Designing a minibinder for the cytochrome b5 domain of a nitrate reductase

A binder at this site has to cover exposed hydrophobic side chains while also accommodating the hydroxyls, carboxylates and backbone carbonyls around them. The target is the cytochrome b5 heme-binding domain of nitrate reductase [NADPH] from Phytophthora infestans. All structures and binding effects here are computed, not measured, and may be mistaken.

Target sequence: LPLIFADEVAKHNSKKSCWFICRDLVYDATPFLDEHPGGATSILLCGGTDCTDEFESIHSTKAWQMLKKYCIGRCS

Starting minibinder, 90 residues: QHVLTPEELEELERAAREAGFTLASAQIVREPGAREALVRIRFPGRKSDMFRMPAEEGEPPVSILRRALERAAERARAGIPPGAKEVLLN

This is the structural model for those sequences.
Amino acid sequence: LPLIFADEVAKHNSKKSCWFICRDLVYDATPFLDEHPGGATSILLCGGTDCTDEFESIHSTKAWQMLKKYCIGRCS
Amino acid sequence: QHVLTPEELEELERAAREAGFTLASAQIVREPGAREALVRIRFPGRKSDMFRMPAEEGEPPVSILRRALERAAERARAGIPPGAKEVLLN
């Protein structure tokens, strides 16, 4: 996995490019916003930030499996 | 997300201190024309509170965040765990 600095992640906080950190992994959620417009604003709220705590409060196995396909790197 | 100006951030930091908290971060997203905004408020040592905040037409983002901050502070003082599920599960 590529290493991605947190300050680079912070630049990606818009609908055009939305990344977030969860459990030290970086996810590009931009394609998800296109596929799920009803949930896009909630994900965008996490954009550019570490949302580990917020995602851990959601215990859905399906959600975690869906998240795996958007992983683009490891946060350093 | 709305990018807070230094003046807006200072206003929110002051409001947090007046409520007895240090502001660690604040985020807001509002679609053009929406009558609500999604907000995230974090105080040190506490997970974020996330809210759907009703918003008036033309209401500045800093005004919405001030109201959300007060709500988060009230919850923290009351010992109510931070809530994010209703925002994330919708």

Initially, the binder's strands lay Val29, Leu38 and Met50 across target Thr41, Ser42, Leu44 and Leu45. Binder Arg40 forms a salt bridge with target Glu54, and the binder's C-terminal loop reaches target Ser57 and Ile58. Every mutation is in the binder. Each trial is compared with the working design, the best so far, and is carried forward only if it improves on it.

1. The first trial puts phenylalanine in place of Leu4, arginine in place of Gln27 and leucine in place of Glu70. Gln27, on the first strand, grazes target Leu45 and Thr49; the others have no steady contact. The set is predicted to boost binding and is kept. Arg27 lies against target Leu45 and hydrogen-bonds to its backbone and that of Gly47, while binder Gln1 loses its hydrogen bonds. Guanidinium groups pair well with carbonyls, making arginine a plausible, though unisolated, contributor.

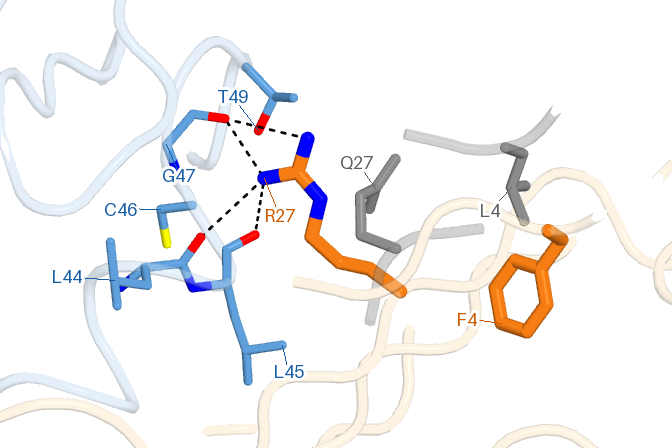
Arginine replaces Gln27 and phenylalanine Leu4, shown with target Leu45 and Gly47 (old side chains gray, new orange, target blue). Throughout, dashed lines are the polar contacts of just the one model drawn; the text follows the consensus of the predictions, so the two can differ.

2. Next come lysine in place of Arg42, arginine in place of Lys85 and phenylalanine in place of Leu88. On the target, Arg42 bonds to Glu54 and the Asp50 backbone, Lys85 brushes Ser57, and Leu88 meets Glu54, Phe55 and Ile58. Together the mutations are predicted to diminish binding. Phe88 touches more residues and Arg85 reaches target His59, but Lys42 loses arginine's bonds. Broader contact need not mean a better fit.

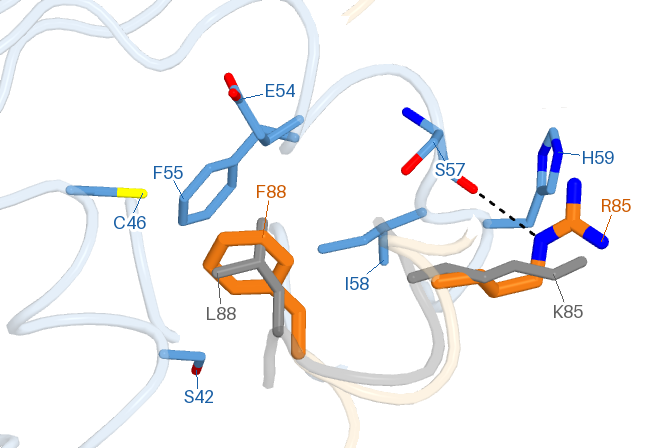
Phenylalanine replaces Leu88 and arginine Lys85, with target Phe55, Ile58 and His59.

3. Glutamate in place of Pro44, leucine in place of Phe51 and serine in place of Gly83 alter positions without lasting target contact. This is predicted to boost binding slightly and becomes the working design. The new residues also stay off the target. Binder Arg40 takes over the bond to target Asp50's backbone from binder Arg42, which also loses its salt bridge. The contacts do not explain the gain.

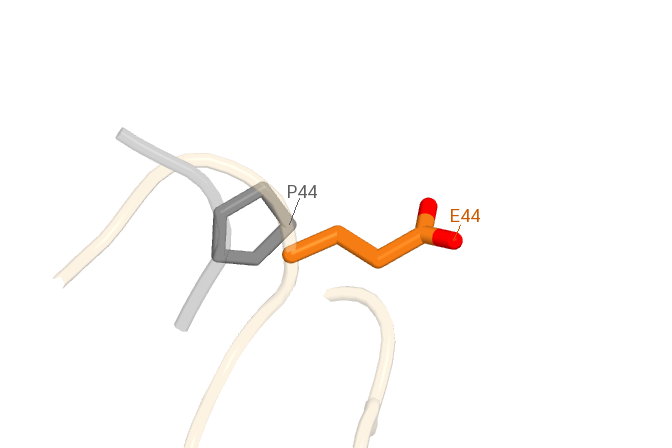
Glutamate replaces Pro44, with no target residue near enough to draw.

4. This trial has isoleucine in place of Met53, on the third strand, and aspartate in place of Glu86, in the C-terminal loop. Neither original engages the target. The pair is predicted to boost binding and is retained. Neither replacement makes steady contact, but binder Ala84 and Leu89 gain backbone hydrogen bonds to target Ser57 and Ser42, respectively, and Leu89 trades target Ile58 for Phe32. The benefit may come indirectly, from a better-seated loop.

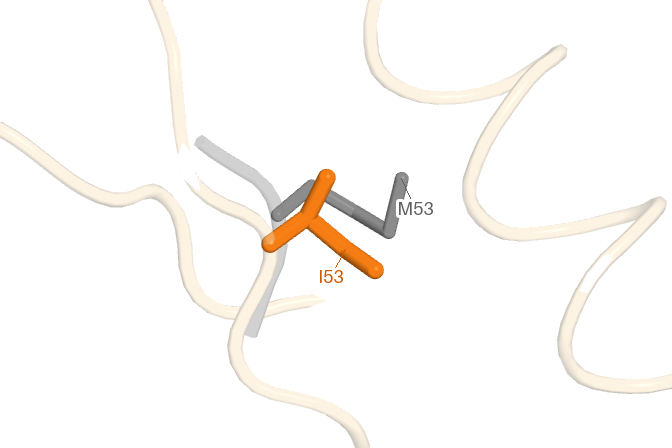
Isoleucine replaces Met53, with no target residue in drawing range.

5. Consider tyrosine in place of Leu38, histidine in place of Lys47 and tyrosine in place of Ala84. On the target, Leu38 covers Thr41 and Ser42, Lys47 touches Asp53, and Ala84 meets Glu54 and Ser57. These mutations are predicted to diminish binding greatly. His47 hydrogen-bonds to target Asp53, but Tyr38 exchanges target Ser42 for Leu45, and Tyr84 lacks alanine's backbone bond. Either ring may be too bulky.

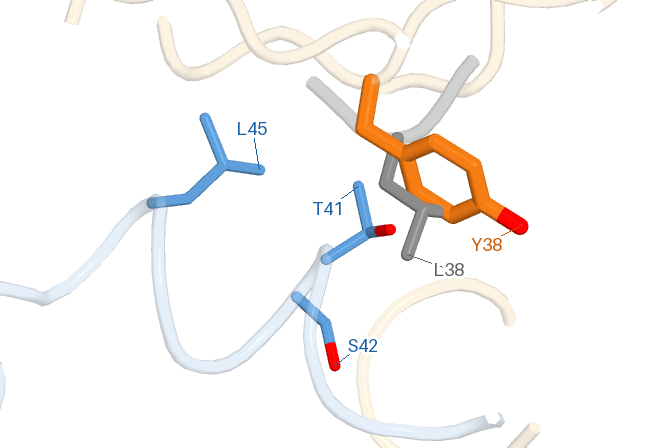
Tyrosine replaces Leu38 beside target Thr41, Ser42 and Leu45.

6. Tyrosine in place of Ser83 accompanies isoleucine in place of Leu88. Ser83 skims target Ser57, while Leu88 now nestles among target Ser42, Ile43, Glu54, Phe55 and Ile58. The pair is predicted to diminish binding sharply. Tyr83 hydrogen-bonds to target Glu54, but Ile88 holds no steady contact. Isoleucine branches nearer the backbone than leucine, so shape may matter as much as hydrophobicity.

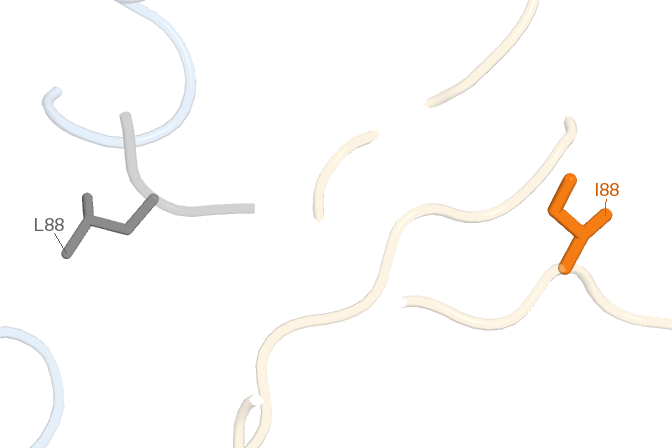
Isoleucine replaces Leu88, with the old binder overlaid on the new pose and no target residue nearby.

7. Here we have serine in place of Glu31, glutamate in place of Leu89 and aspartate in place of Asn90. On the target, Glu31 hydrogen-bonds to Thr41, Leu89 rests against Phe32, Ile43 and Phe55, and Asn90 grazes Ser42. The combination is predicted to diminish binding severely, and no reliable complex emerges. A likely cost is stripping water from a carboxylate to fit that hydrophobic patch.

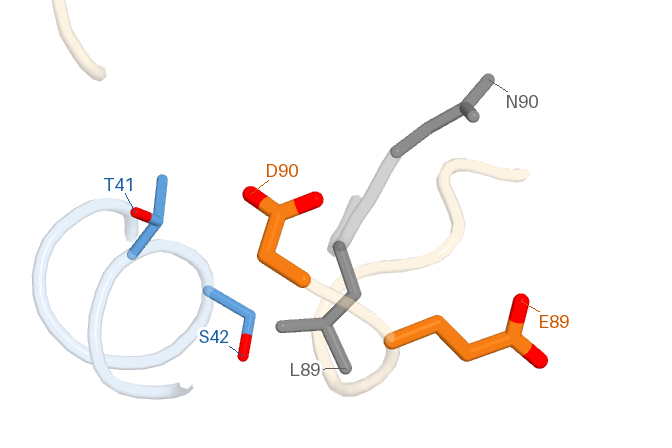
Glutamate replaces Leu89 and aspartate Asn90 near target Thr41 and Ser42, with the old binder overlaid.

8. Tyrosine in place of Leu38 now joins threonine in place of Val39 and isoleucine in place of Val87. On the target, Leu38 covers Thr41 and Ser42, Val39 scarcely reaches Leu45, and Val87's backbone bonds to Ser42. The trio is predicted to diminish binding greatly. Tyr38 and Ile87 touch more residues, but Ile87 lacks that backbone bond and binder Arg27 loses its bond to target Leu45. Extra bulk may displace polar partners.

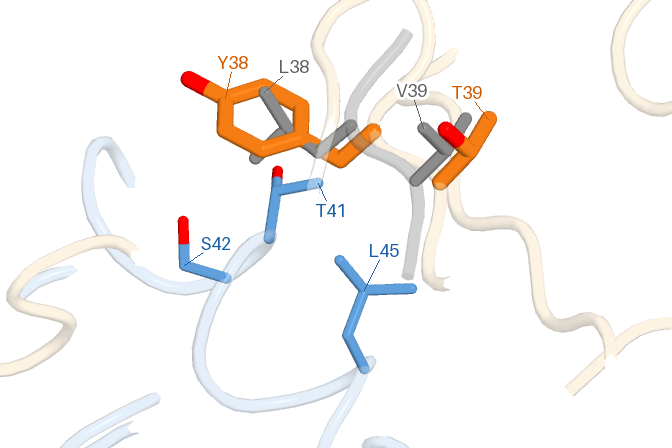
Tyrosine replaces Leu38 and threonine Val39, with target Thr41, Ser42 and Leu45.

9. The mutations are threonine in place of Gln1, methionine in place of Ile28 and serine in place of Leu88. On the target, Gln1 contacts Asn13 and Leu44, Ile28 brushes Leu45, and Leu88 covers the patch around Phe55. They are predicted to diminish binding drastically, leaving the binder's placement uncertain. Small, polar serine probably cannot supply leucine's hydrophobic surface.

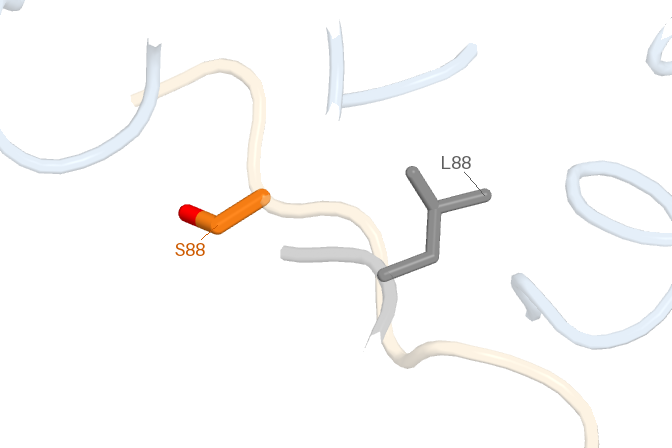
Serine replaces Leu88, with the old binder superimposed and no target residue close by.

10. Take lysine in place of Ser48, leucine in place of Met50 and isoleucine in place of Leu89. On the target, Ser48 hydrogen-bonds to Glu54, Met50 spans Leu45 and Glu54, and Leu89 meets Phe32, Ile43 and Phe55. This set is predicted to diminish binding steeply, with no dependable arrangement. Lysine's charge suits a glutamate, but its length, or the new branching at the other positions, may spoil the fit.

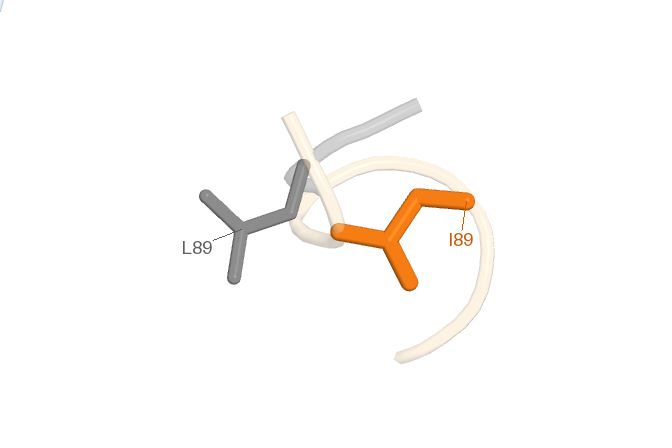
Isoleucine replaces Leu89, with the old binder overlaid and no target residue within range.

11. Isoleucine in place of Val39 is paired with asparagine in place of Ala84. Val39 lightly touches target Leu45; Ala84 contacts target Glu54 and bonds through its backbone to target Ser57. The two are predicted to diminish binding greatly. Asn84 loses that bond, and binder Leu89 lets go of target Phe32, Ser42 and Phe55, suggesting an unseated loop.

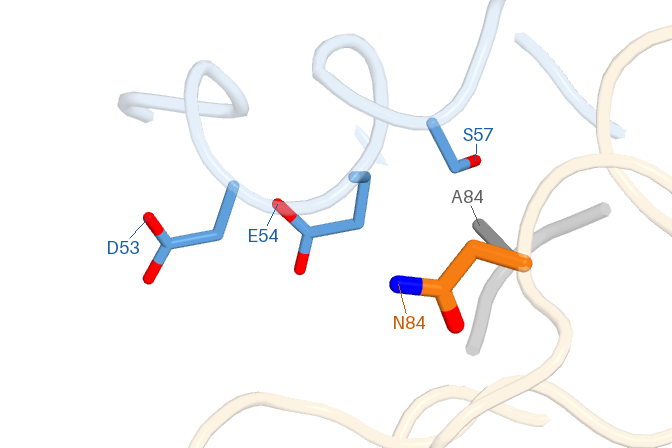
Asparagine replaces Ala84 beside target Asp53, Glu54 and Ser57.

12. Arginine in place of Lys47, tyrosine in place of Ser48 and asparagine in place of Met50 change a stretch touching target Leu45, Asp53 and Glu54. They are predicted to diminish binding severely, and no trustworthy pose results. Tyrosine may crowd target Glu54, while asparagine offers less nonpolar surface than methionine.

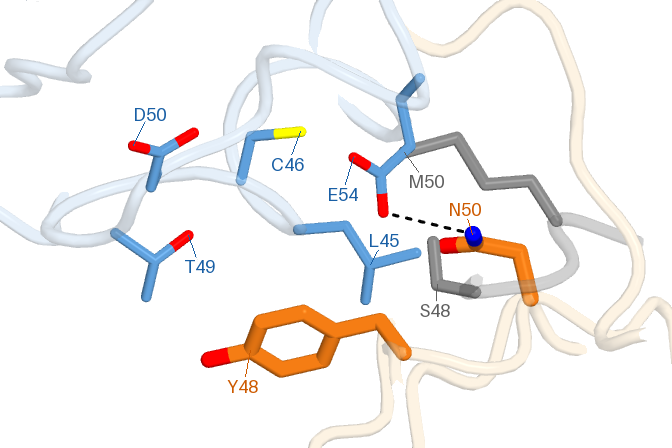
Asparagine replaces Met50 and tyrosine Ser48, with target Leu45, Asp50 and Glu54.

13. Now we try tryptophan in place of Arg27, phenylalanine in place of Glu31 and glutamine in place of Leu38. On the target, Arg27 bonds to Leu45 and Gly47, Glu31 bonds to Thr41, and Leu38 covers Thr41 and Ser42. The changes are predicted to diminish binding sharply, without a convincing complex. Plausibly the rings cannot reproduce those hydrogen bonds, and glutamine packs less well than leucine.

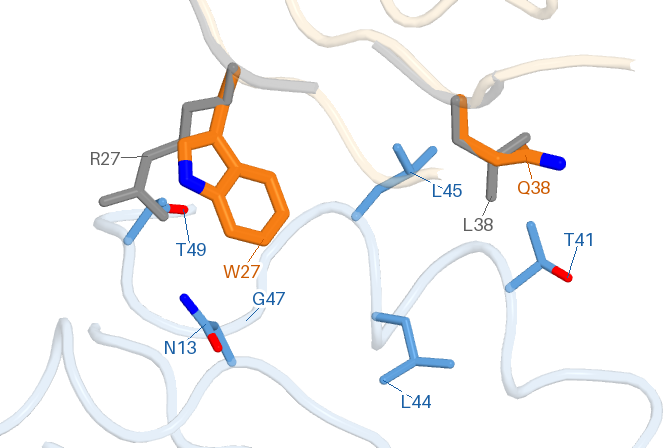
Tryptophan replaces Arg27 and glutamine Leu38 near target Thr41, Leu45 and Gly47, with the old binder overlaid.

14. This trial uses tyrosine in place of His2, lysine in place of Arg27 and alanine in place of Leu65. Only Arg27 engages the target, at Leu45 and Gly47. The mutations are predicted to diminish binding. Lys27 preserves arginine's contacts, but binder Gln1 releases target Asn13 and Leu44, and binder Ala84 loses its backbone bond. Lysine need not be responsible, since shortening Leu65 in the second helix could loosen the fold.

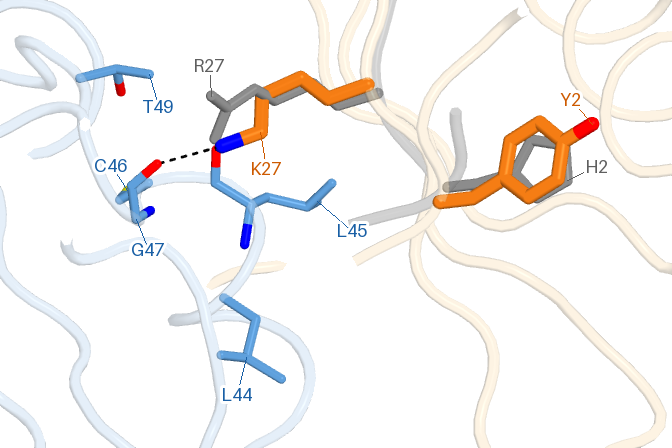
Lysine replaces Arg27 and tyrosine His2, with target Leu44, Leu45 and Gly47.

15. Methionine in place of Val39 comes with threonine in place of Ala84. Val39 skims target Leu45, and Ala84 meets target Glu54 and Ser57. Together they are predicted to diminish binding greatly. Thr84 hydrogen-bonds to both of alanine's partners, but the backbone bond to target Ser57 passes to binder Lys85. The loop may shift around a larger residue, although Met39 could equally be responsible.

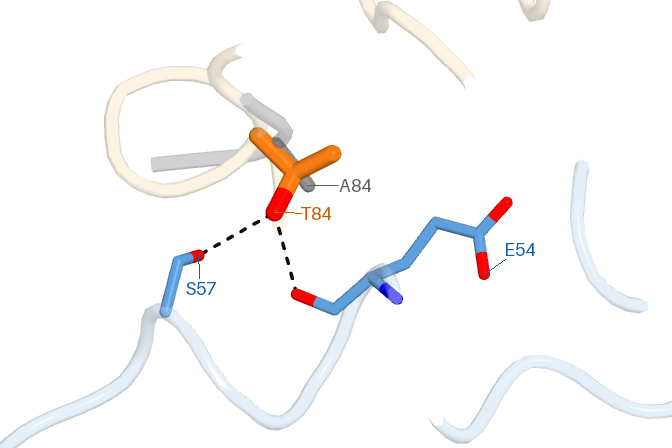
Threonine replaces Ala84 beside target Glu54 and Ser57.

16. Threonine in place of Arg27 is combined with serine in place of Arg40 and histidine in place of Lys85. Between them, the arginines bond to target Leu45, Gly47, Thr49, Asp50 and Glu54, while Lys85 leans on target Ile58. The set is predicted to diminish binding drastically, and the binder cannot be placed reliably. Short, neutral side chains probably cannot span this network, and serine cannot form the salt bridge.

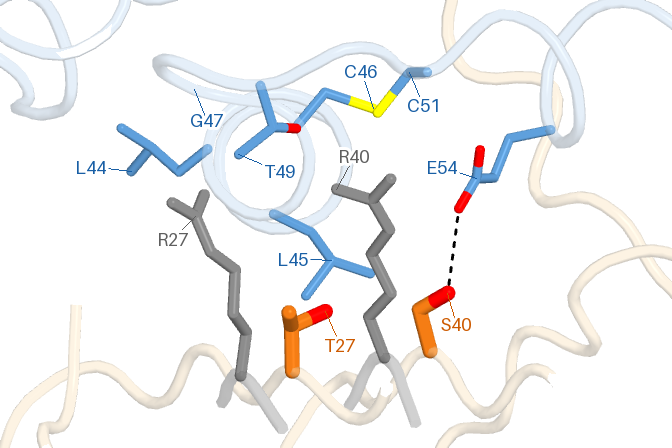
Serine replaces Arg40 and threonine Arg27, with target Leu45, Gly47, Thr49 and Glu54.

The best design is that of trial 4, carrying Phe4, Arg27, Glu44, Leu51, Ile53, Leu70, Ser83 and Asp86. It is predicted to bind far better than the start, with a confidently modelled interface.

Final sequence: QHVFTPEELEELERAAREAGFTLASARIVREPGAREALVRIRFEGRKSDMLRIPAEEGEPPVSILRRALLRAAERARAGIPPSAKDVLLN

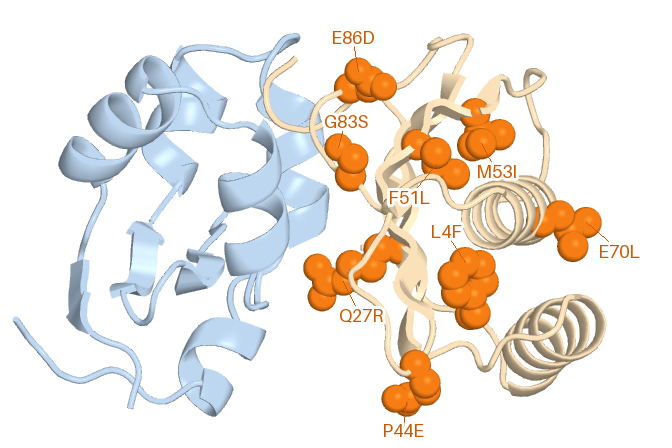
The final complex, with the target pale blue, the binder pale orange and side chains that differ from the start as orange spheres.

Because mutations always come in groups, preferences at single positions remain inferences. The predictions favor long, cationic hydrogen-bond donors on the binder's strands: Arg27 for the target backbone at Leu45 and Gly47, and Arg40 for target Thr49, Asp50 and Glu54. Binder Val29, Leu38 and Met50 give nonpolar cover from target Thr41 to Leu45, flanked by hydrogen bonds from binder Glu31 and Ser48.

In the binder's C-terminal loop, the predictions favor a small Ala84, backbone hydrogen bonds to target Ser42 and Ser57, and leucines at 88 and 89 against target Phe32, Ile43, Phe55 and Ile58. They disfavor designs that enlarge binder positions 38, 48 or 84, replace Val39, shorten Arg27 or Arg40, or give either loop leucine a polar or differently shaped substitute. Changes outside the interface can help, whereas added contacts alone do not ensure stronger predicted binding.